Side-chain replacements in a minibinder for a bacterial DUF1428 protein

The surface that this 64-residue minibinder covers on its target, a bacterial DUF1428 domain-containing protein, is made of parts of two helices, the neighbouring strands and loops, and both ends of the chain. It offers a mixture of hydrophobic side chains, charged groups and exposed backbone. All structures and outcomes here are a model's computed view of the interface, not measurements.

Target sequence: MAKYVDGFVLVVPNDKTEEYKKMAELGRDTWMKHGALEYYETRGDDLVPQDMGGVSARSFTEMAGATAEDNVWFSFIFFQSKEHRDAVNAKVMEEMNQQMAEQEGMPMPFDMKKMAYGGFQVEVDG

Starting binder: SERRRKAREDLRAILRDAKEKRGAGSITARFVHDAIQELMEKYGLTEPDDATDLLQVYHDFKKQ

Structure prediction before any mutation:
Amino acid sequence: MAKYVDGFVLVVPNDKTEEYKKMAELGRDTWMKHGALEYYETRGDDLVPQDMGGVSARSFTEMAGATAEDNVWFSFIFFQSKEHRDAVNAKVMEEMNQQMAEQEGMPMPFDMKKMAYGGFQVEVDG
Amino acid sequence: SERRRKAREDLRAILRDAKEKRGAGSITARFVHDAIQELMEKYGLTEPDDATDLLQVYHDFKKQ
């Protein structure tokens, strides 16, 4: 069965970068503990698209609704299969729900309304 | 289980051999995925938790 990927696009205020990294490290530990194949959190660096023969791509900044005061993170998790991903995510969600109950409403270091999240079937692998 | 144990032993050998012969950089997510898929087929392991069990071998190997 082919690999499966969950993808995230997040908008993180620039002054919340270190707070988000700490949260991301906890997320990494949780997913990897429950069996994710690999886990990546990547911070936007070069987000101005090159001109491709008169056709301009949309930027991640534009797509995500980011401003000069924040940045875009492009994060992803690899799994053995879609079925494996579903099982891992169920365990992660159960653990995170317990953790959130213990933390009682601490604010997130990113804008939940601008977050995008979804699953992607790997069709071409290198 | 006995099938999981055999699969874990084989995966450890595969990872060790790849590192010794081609270096740690050859052990990519694709390499590990393909190895686990093959071992699950070989030993009749069909459940998501079987994949999690084998992936723990890989994660432990990376810490060495």
């Amino acid at each position: 069965m082919a690999k499966y990927v969950d993808g995230f696009v997040l908008v993180v205020p620039n002054d919340k970068t270190e707070e988000y990294k700490k949260m991301a490290e906890l997320g990494r530990d949780t997913w990897m503990k429950h069996g994710a194949l690999e886990y990546y959190e990547t911070r936007g660096d070069d987000l101005v698209p090159q001109d491709m023969g008169g056709v301009s791509a949309r930027s991640f900044t534009e797509m995500a609704g980011a401003t000069a005061e924040d940045n875009v993170w492009f994060s992803f998790i690899f799994f053995q299969s879609k079925e494996h991903r579903d099982a891992v995510n169920a365990k992660v969600m159960e653990e995170m729900n317990q953790q959130m109950a213990e933390q009682e409403g601490m604010p997130m270091p990113f804008d939940m309304k601008k977050m995008a999240y979804g699953g992607f079937q790997v069709e071409v692998d290198g | 289980s006995e099938r999981r144990r055999k699969a874990r032993e084989d995966l450890r050998a595969i990872l060790r051999d790849a590192k010794e012969k081609r270096g740690a950089g050859s052990i990519t997510a694709r390499f590990v995925h393909d190895a686990i898929q093959e071992l699950m087929e070989k030993y009749g392991l069909t459940e998501p938790d079987d994949a999690t069990d084998l992936l723990q071998v890989y994660h432990d190997f990376k810490k060495q």

The binder meets this surface with its second and third helices. The second, carrying binder positions 29 to 37, lies against the target's chain ends and its Phe78 and Gln80. The third, from binder Pro48 onward, runs from the target helix bearing His84 and Lys91 to the strand bearing Leu37 and Glu38. Each mutant is made from the best design so far, called the incumbent, and is compared with it.

The first mutant, Thr52→Ala in the third helix, is predicted to bind far worse. Threonine forms a hydrogen bond with the target's His84, and with alanine in its place the binder cannot be positioned with confidence. Alanine has no hydroxyl and fills less space, and either loss could matter.

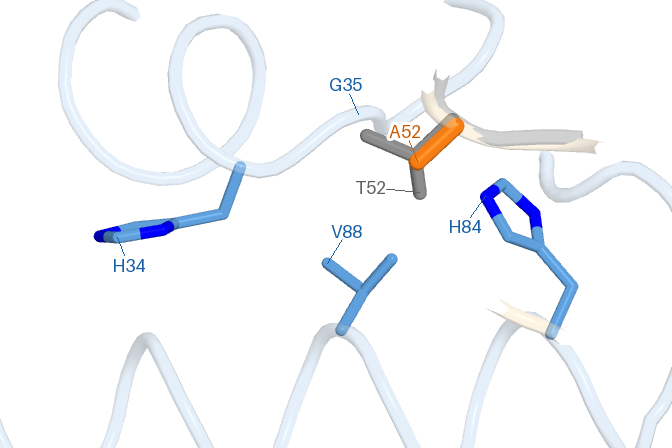
Thr52→Ala, overlaid on the earlier design's pose, with the old side chain in gray, the new one in orange and target His34, Gly35, His84 and Val88 in blue. In every panel, a dashed line is a polar contact in that particular model; the text follows the consensus of the predictions, so the two can differ.

Asp49→Leu, a turn earlier in the same helix, is predicted to be very harmful. The aspartate makes a salt bridge with the target's Lys91, while the mutant has no reliable bound arrangement. Leucine is similarly branched but uncharged, so it probably leaves the lysine facing a greasy group that cannot pair with its charge.

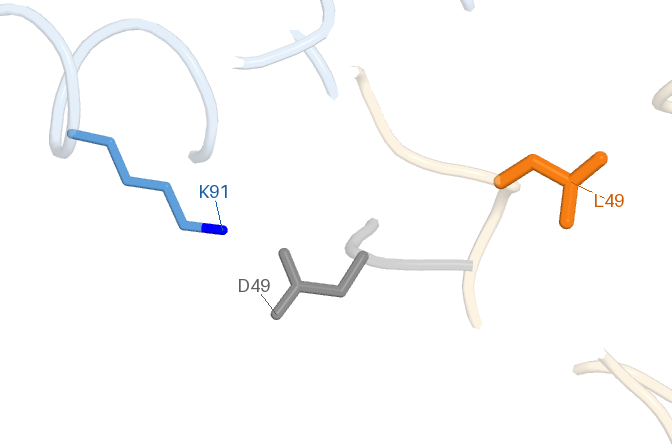
Asp49→Leu beside target Lys91, overlaid on the earlier design's pose.

With Thr52→Lys, predicted affinity falls steeply. The model again finds no convincing way to seat the binder. Lysine can donate hydrogen bonds, but from the charged tip of a long chain, which seems a poor substitute for threonine's short reach to the target's His84.

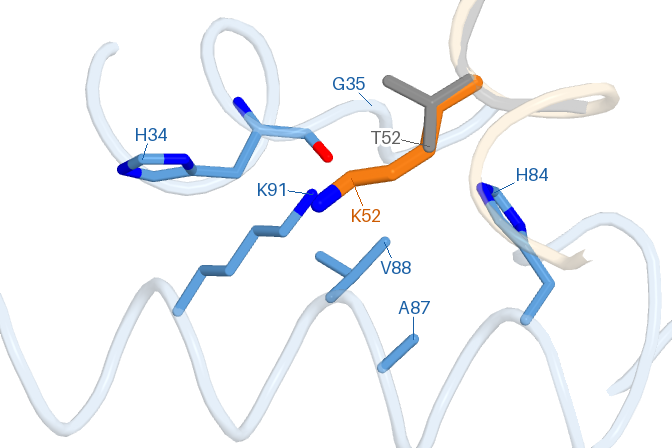
Thr52→Lys, overlaid on the earlier design's pose, among target His34, Gly35, His84 and Lys91.

Arg30→Lys, in the second helix, is predicted to bind better. Both side chains rest against Asp125 and Gly126 at the target's C-terminus, but arginine hydrogen-bonds to the glycine's backbone, whereas lysine forms a salt bridge with the aspartate. The binder's Asp34 also comes close to that aspartate, a meeting of like charges that the new pairing apparently outweighs. This mutant becomes the incumbent.

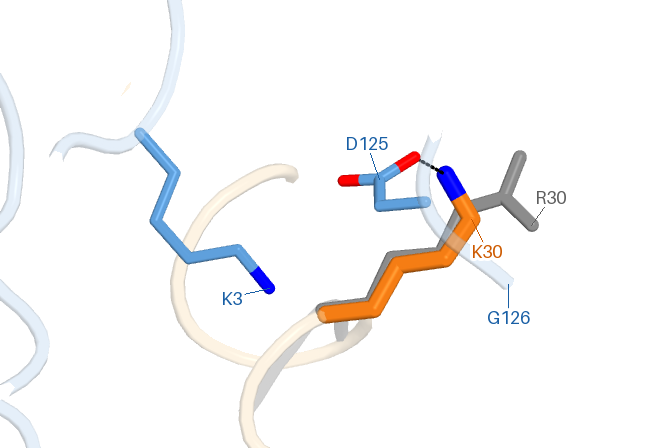
Arg30→Lys with target Lys3, Asp125 and Gly126.

The next mutant combines Gln37→Phe in the second helix with Pro48→Met in the third, and it ranks far lower. In the incumbent, Gln37 touches the target's Met1 and hydrogen-bonds to its backbone, while Pro48 sits against the target's Glu83 and Ala87. The mutant's placement is too uncertain to give new contacts. Phenylalanine lacks glutamine's polar tip and methionine lacks proline's rigidity, but their effects cannot be separated.

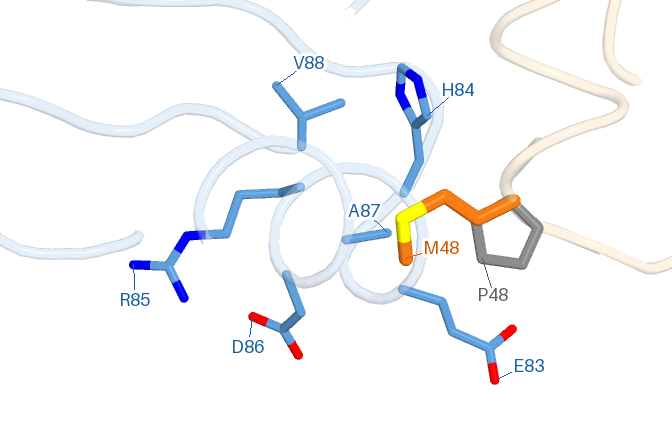
Pro48→Met, overlaid on the earlier design's pose, beside the target stretch from Glu83 to Val88.

Gln37→Glu together with Gln56→His is predicted to be helpful. Glu37 keeps the interactions with the target's Met1 and adds a hydrogen bond to the target's Gln80, whose amide is a natural donor for a carboxylate. In the third helix, Gln56 has no lasting partner, whereas His56 bonds to the backbone of the target's Lys33. Binder Pro48 and Thr52 also gain packing against target His84 and Gly35, respectively. Either replacement or both may be responsible, and both pass into the new incumbent.

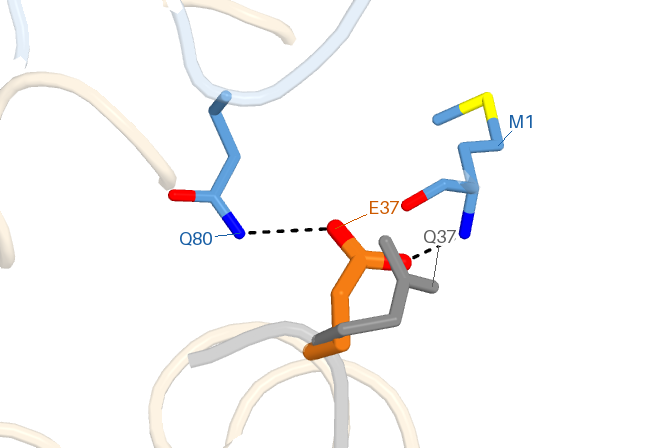
Gln37→Glu with target Met1 and Gln80.

With Leu55→Ile, in the third helix, predicted affinity rises. Leucine lies against the target's Leu37, and isoleucine holds that contact while also meeting the target's Gly35. Isoleucine branches closer to the backbone, which may let it fill the space beside a glycine more snugly. Although the binder's Val32 loses touch with target Leu37, Ile55 is carried forward alongside Lys30, Glu37 and His56.

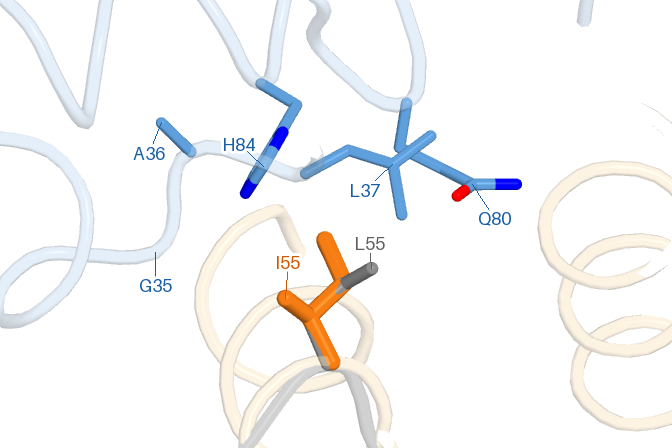
Leu55→Ile among target Gly35, Ala36, Leu37, Gln80 and His84.

A mutant with Lys30→Arg and His56→Asn is expected to be a weaker binder. Arginine still lies along the target's Asp125 and Gly126 but makes no salt bridge, and the shorter asparagine gives up the bond to the backbone of target Lys33. The earlier single replacement at binder position 30 suggests that arginine accounts for some of the decline, while the share due to asparagine is unknown.

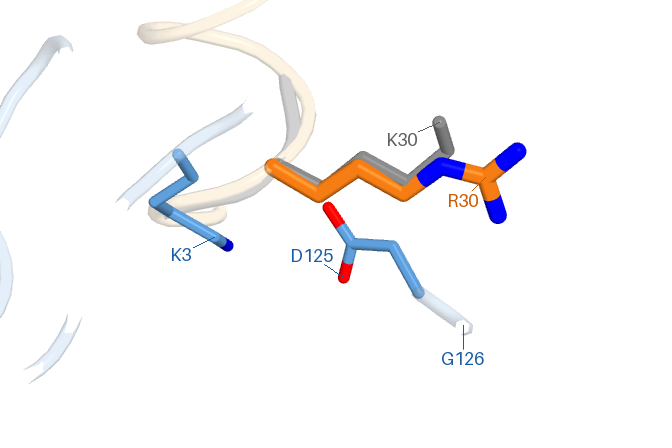
Lys30→Arg with target Lys3, Asp125 and Gly126.

Pairing Thr52→Ala with Lys63→Arg is predicted to be very harmful. Threonine nestles against the target's Gly35 and bonds to its His84, whereas alanine only grazes these two and the target's His34. Binder position 63 makes no consistent contact as either lysine or arginine. Since Thr52→Ala alone also ranks far lower in the starting binder, it is the likely cause.

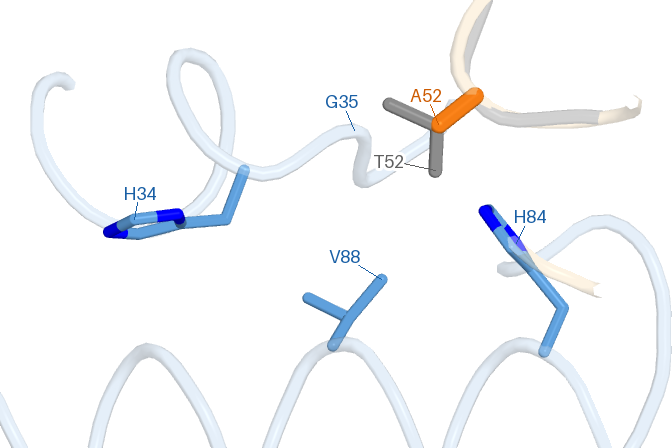
Thr52→Ala with target His34, Gly35, His84 and Val88.

The double mutant Thr52→Asn and Ile55→Asn is predicted to bind much worse. The original residues, about one helical turn apart, together cover the target's Gly35, Leu37 and His84, and no trustworthy complex emerges without them. Asparagine would change the hydrogen-bond geometry at the first position and put a polar amide against a leucine at the second. Either could explain the result.

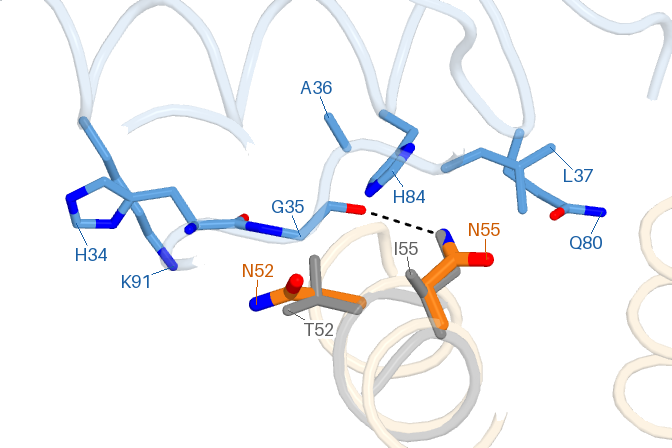
Thr52→Asn and Ile55→Asn with target residues including Gly35, Leu37, Gln80 and His84.

Ile36→Tyr, in the second helix, ranks far lower. Isoleucine leans on the target's Gln80, and the tyrosine mutant cannot be docked with any certainty. A long, rigid aromatic side chain may simply be too large here, though there are no dependable new contacts to confirm that.

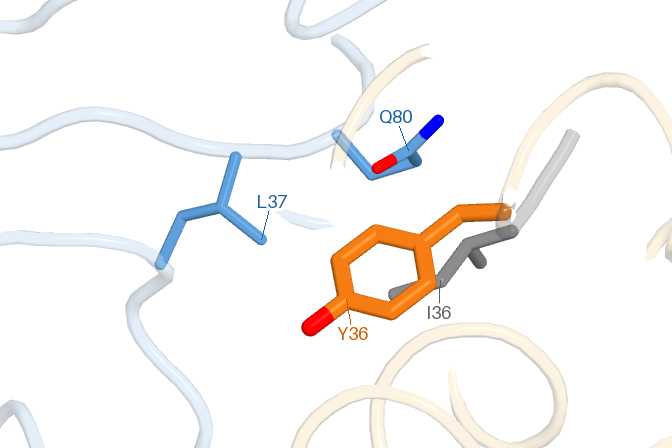
Ile36→Tyr with target Leu37 and Gln80.

His33→Ala, also in the second helix, is predicted to be harmful. The histidine fits against the target's Ala2, Lys3 and Gln80 and hydrogen-bonds to the target backbone at Met1, Lys3 and Gln80. Alanine retains only the contact with Lys3 and a bond from its own backbone to Gln80. Nearby, binder Glu37 loses its bond to target Gln80, and binder Lys30 and Asp34 approach like charges on target Lys3 and Asp125. The ring, which can both donate and accept hydrogen bonds, appears to organize this polar corner.

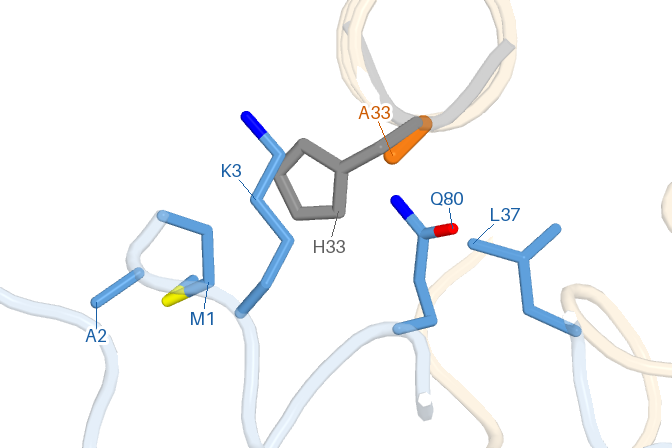
His33→Ala with target Met1, Ala2, Lys3, Leu37 and Gln80.

With Glu37→Met, predicted affinity falls. Methionine still touches the target's Met1, but the hydrogen bonds to that residue's backbone and to target Gln80 are gone. The comparison suggests that a side chain of about the same length is not enough without a polar end.

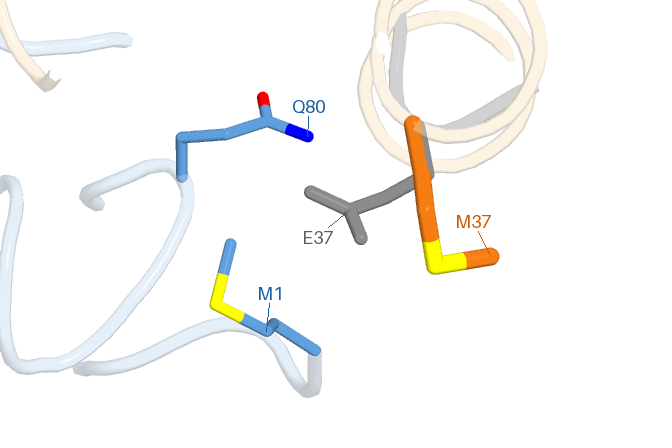
Glu37→Met with target Met1 and Gln80.

The Ile55→Ala mutant is expected to be a much weaker binder. Alanine reaches the target's Gly35 but no longer its Leu37. Other binder residues lose partners too: Tyr58 its packing with target Leu37, Pro48 its packing with target His84, and Glu37 its bond to target Gln80. Hydrophobic bulk at this position seems to help seat both helices.

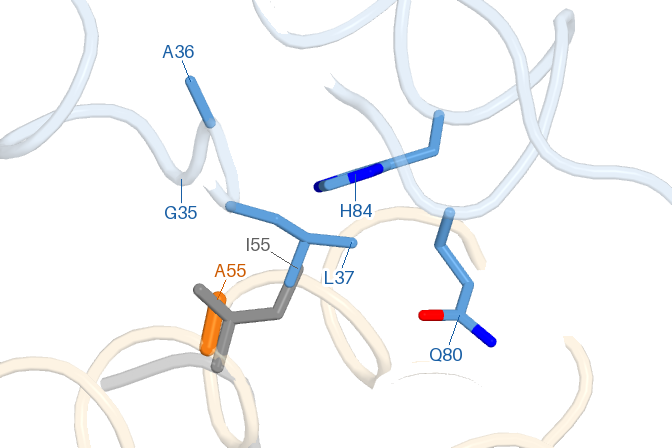
Ile55→Ala among target Gly35, Ala36, Leu37, Gln80 and His84.

Ala51→Thr, in the third helix, is predicted to bind worse. Either residue sits against the target's Gln80 and His84. Around it, binder Thr52 gains a bond to the backbone of target His34, while binder Pro48 parts from target His84. This exchange does not clearly explain the outcome, although the branched threonine may crowd a close approach between the chains.

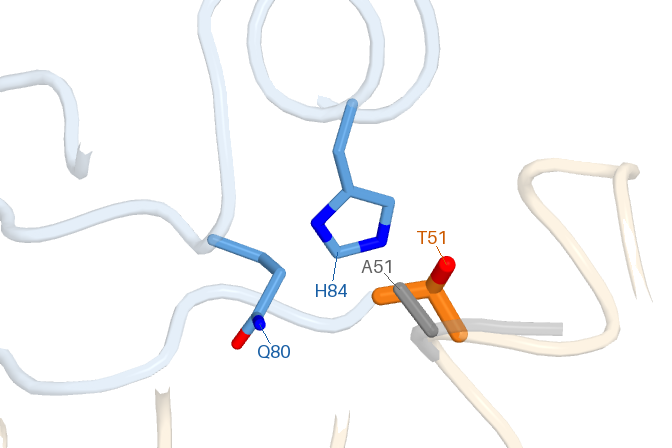
Ala51→Thr with target Gln80 and His84.

His33→Glu ranks lower than the incumbent. Glutamate contacts the target's Lys3, Leu37 and Gln80, and its main chain still bonds to Gln80, but histidine's bonds to the target backbone disappear. As with alanine, binder Glu37 loses its bond to target Gln80 and the same like charges draw together. A new salt bridge from binder Asp34 to target Lys3 apparently does not compensate, which again points to the value of the ring's hydrogen bonds.

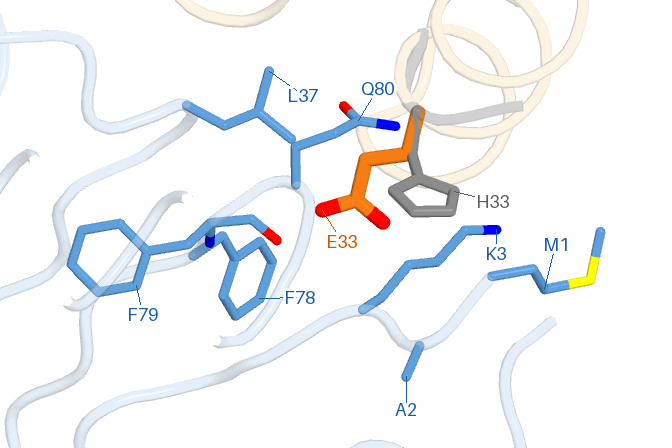
His33→Glu with target residues including Met1, Lys3, Leu37 and Gln80.

Lys62→Ser, near the end of the third helix, is predicted to be harmless, ranking about level with the incumbent. Lysine forms a salt bridge with the target's Glu38, and serine has no regular partner. A charge pair at the rim may be worth little because water can satisfy both groups, and this glutamate also has the binder's Tyr58 to bond with. The replacement is not carried forward.

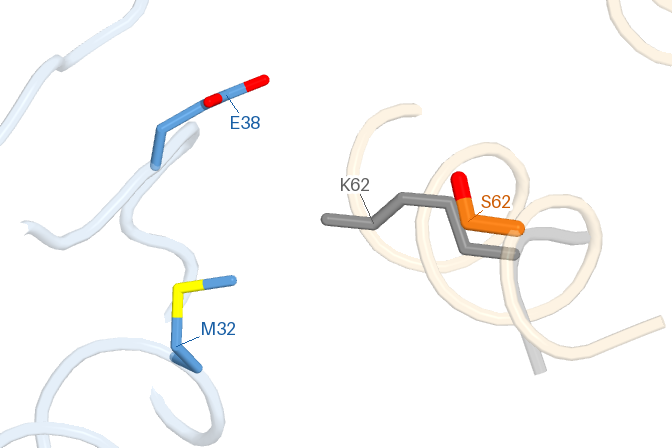
Lys62→Ser with target Met32 and Glu38.

With Asp49→Gly, predicted affinity falls. The salt bridge to the target's Lys91 is lost, and glycine supplies no stable contact in return. Glycine may also loosen the helix, but since leucine ranks lower here too, the missing negative charge is the simplest shared explanation.

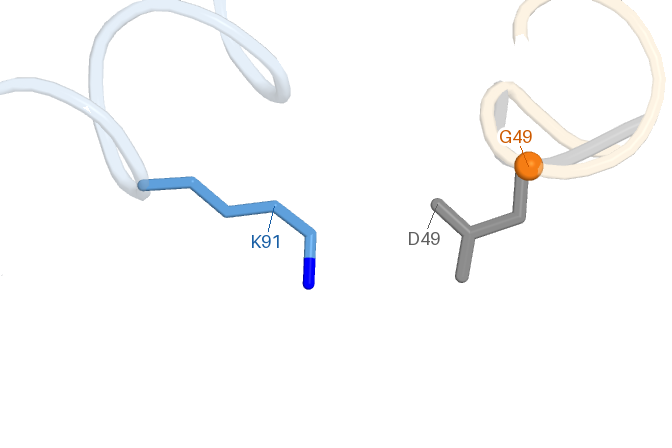
Asp49→Gly beside target Lys91.

Thr52→Arg is predicted to bind far worse. Where threonine fits against the target's Gly35 and bonds to its His84, arginine leaves the binder without a well-defined placement. Taken with alanine, lysine and the double mutant containing asparagine, this suggests a site suited to threonine's particular combination of compact shape and hydroxyl group.

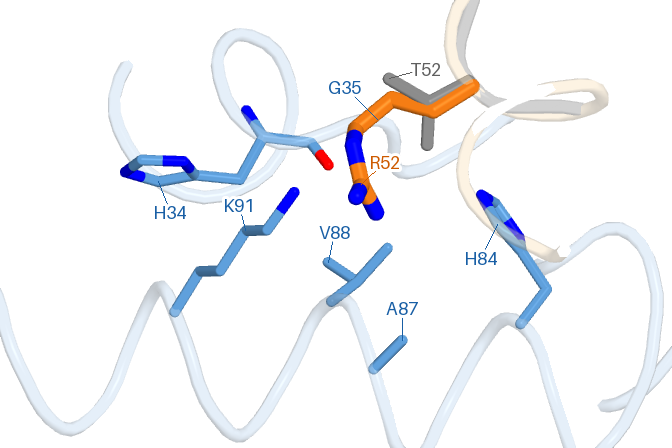
Thr52→Arg, overlaid on the earlier design's pose, among target His34, Gly35, His84 and Lys91.

The best design of the series carries Arg30→Lys, Gln37→Glu, Leu55→Ile and Gln56→His. It ranks far higher than the starting binder, and its interface is predicted with confidence.

Final binder: SERRRKAREDLRAILRDAKEKRGAGSITAKFVHDAIEELMEKYGLTEPDDATDLIHVYHDFKKQ

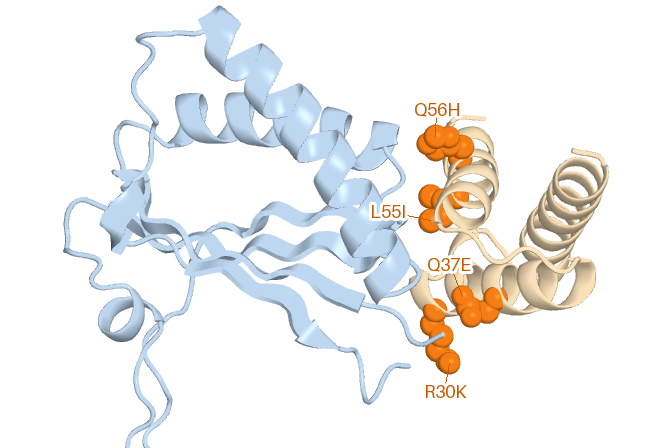
The whole final complex, with the target in pale blue, the binder in pale orange and the side chains that differ from the start as orange spheres.

Against this target, the predictions favor a closely fitted centre on the binder's third helix. They call for threonine at position 52 to bond with target His84, a hydrophobic side chain at 55 to cover target Gly35 and Leu37, with isoleucine ahead of leucine, and a small alanine at 51. On the second helix, isoleucine at 36 is much preferred to tyrosine beside target Gln80.

Around that centre they favor specific polar partners: histidine at binder position 33 and glutamate at 37 for the target's N-terminal backbone and Gln80, lysine at 30 for target Asp125, and aspartate at 49 for target Lys91. Binder His56 and Pro48 belong to the favored arrangement, though neither is tested alone, and the salt bridge from Lys62 appears dispensable. The changes to avoid, as modelled, are long basic side chains at 52, a large aromatic at 36, extra bulk at 51, trimming 52 or 55 to alanine, replacing the ring at 33, and removing the polar group at 37 or the charge at 49.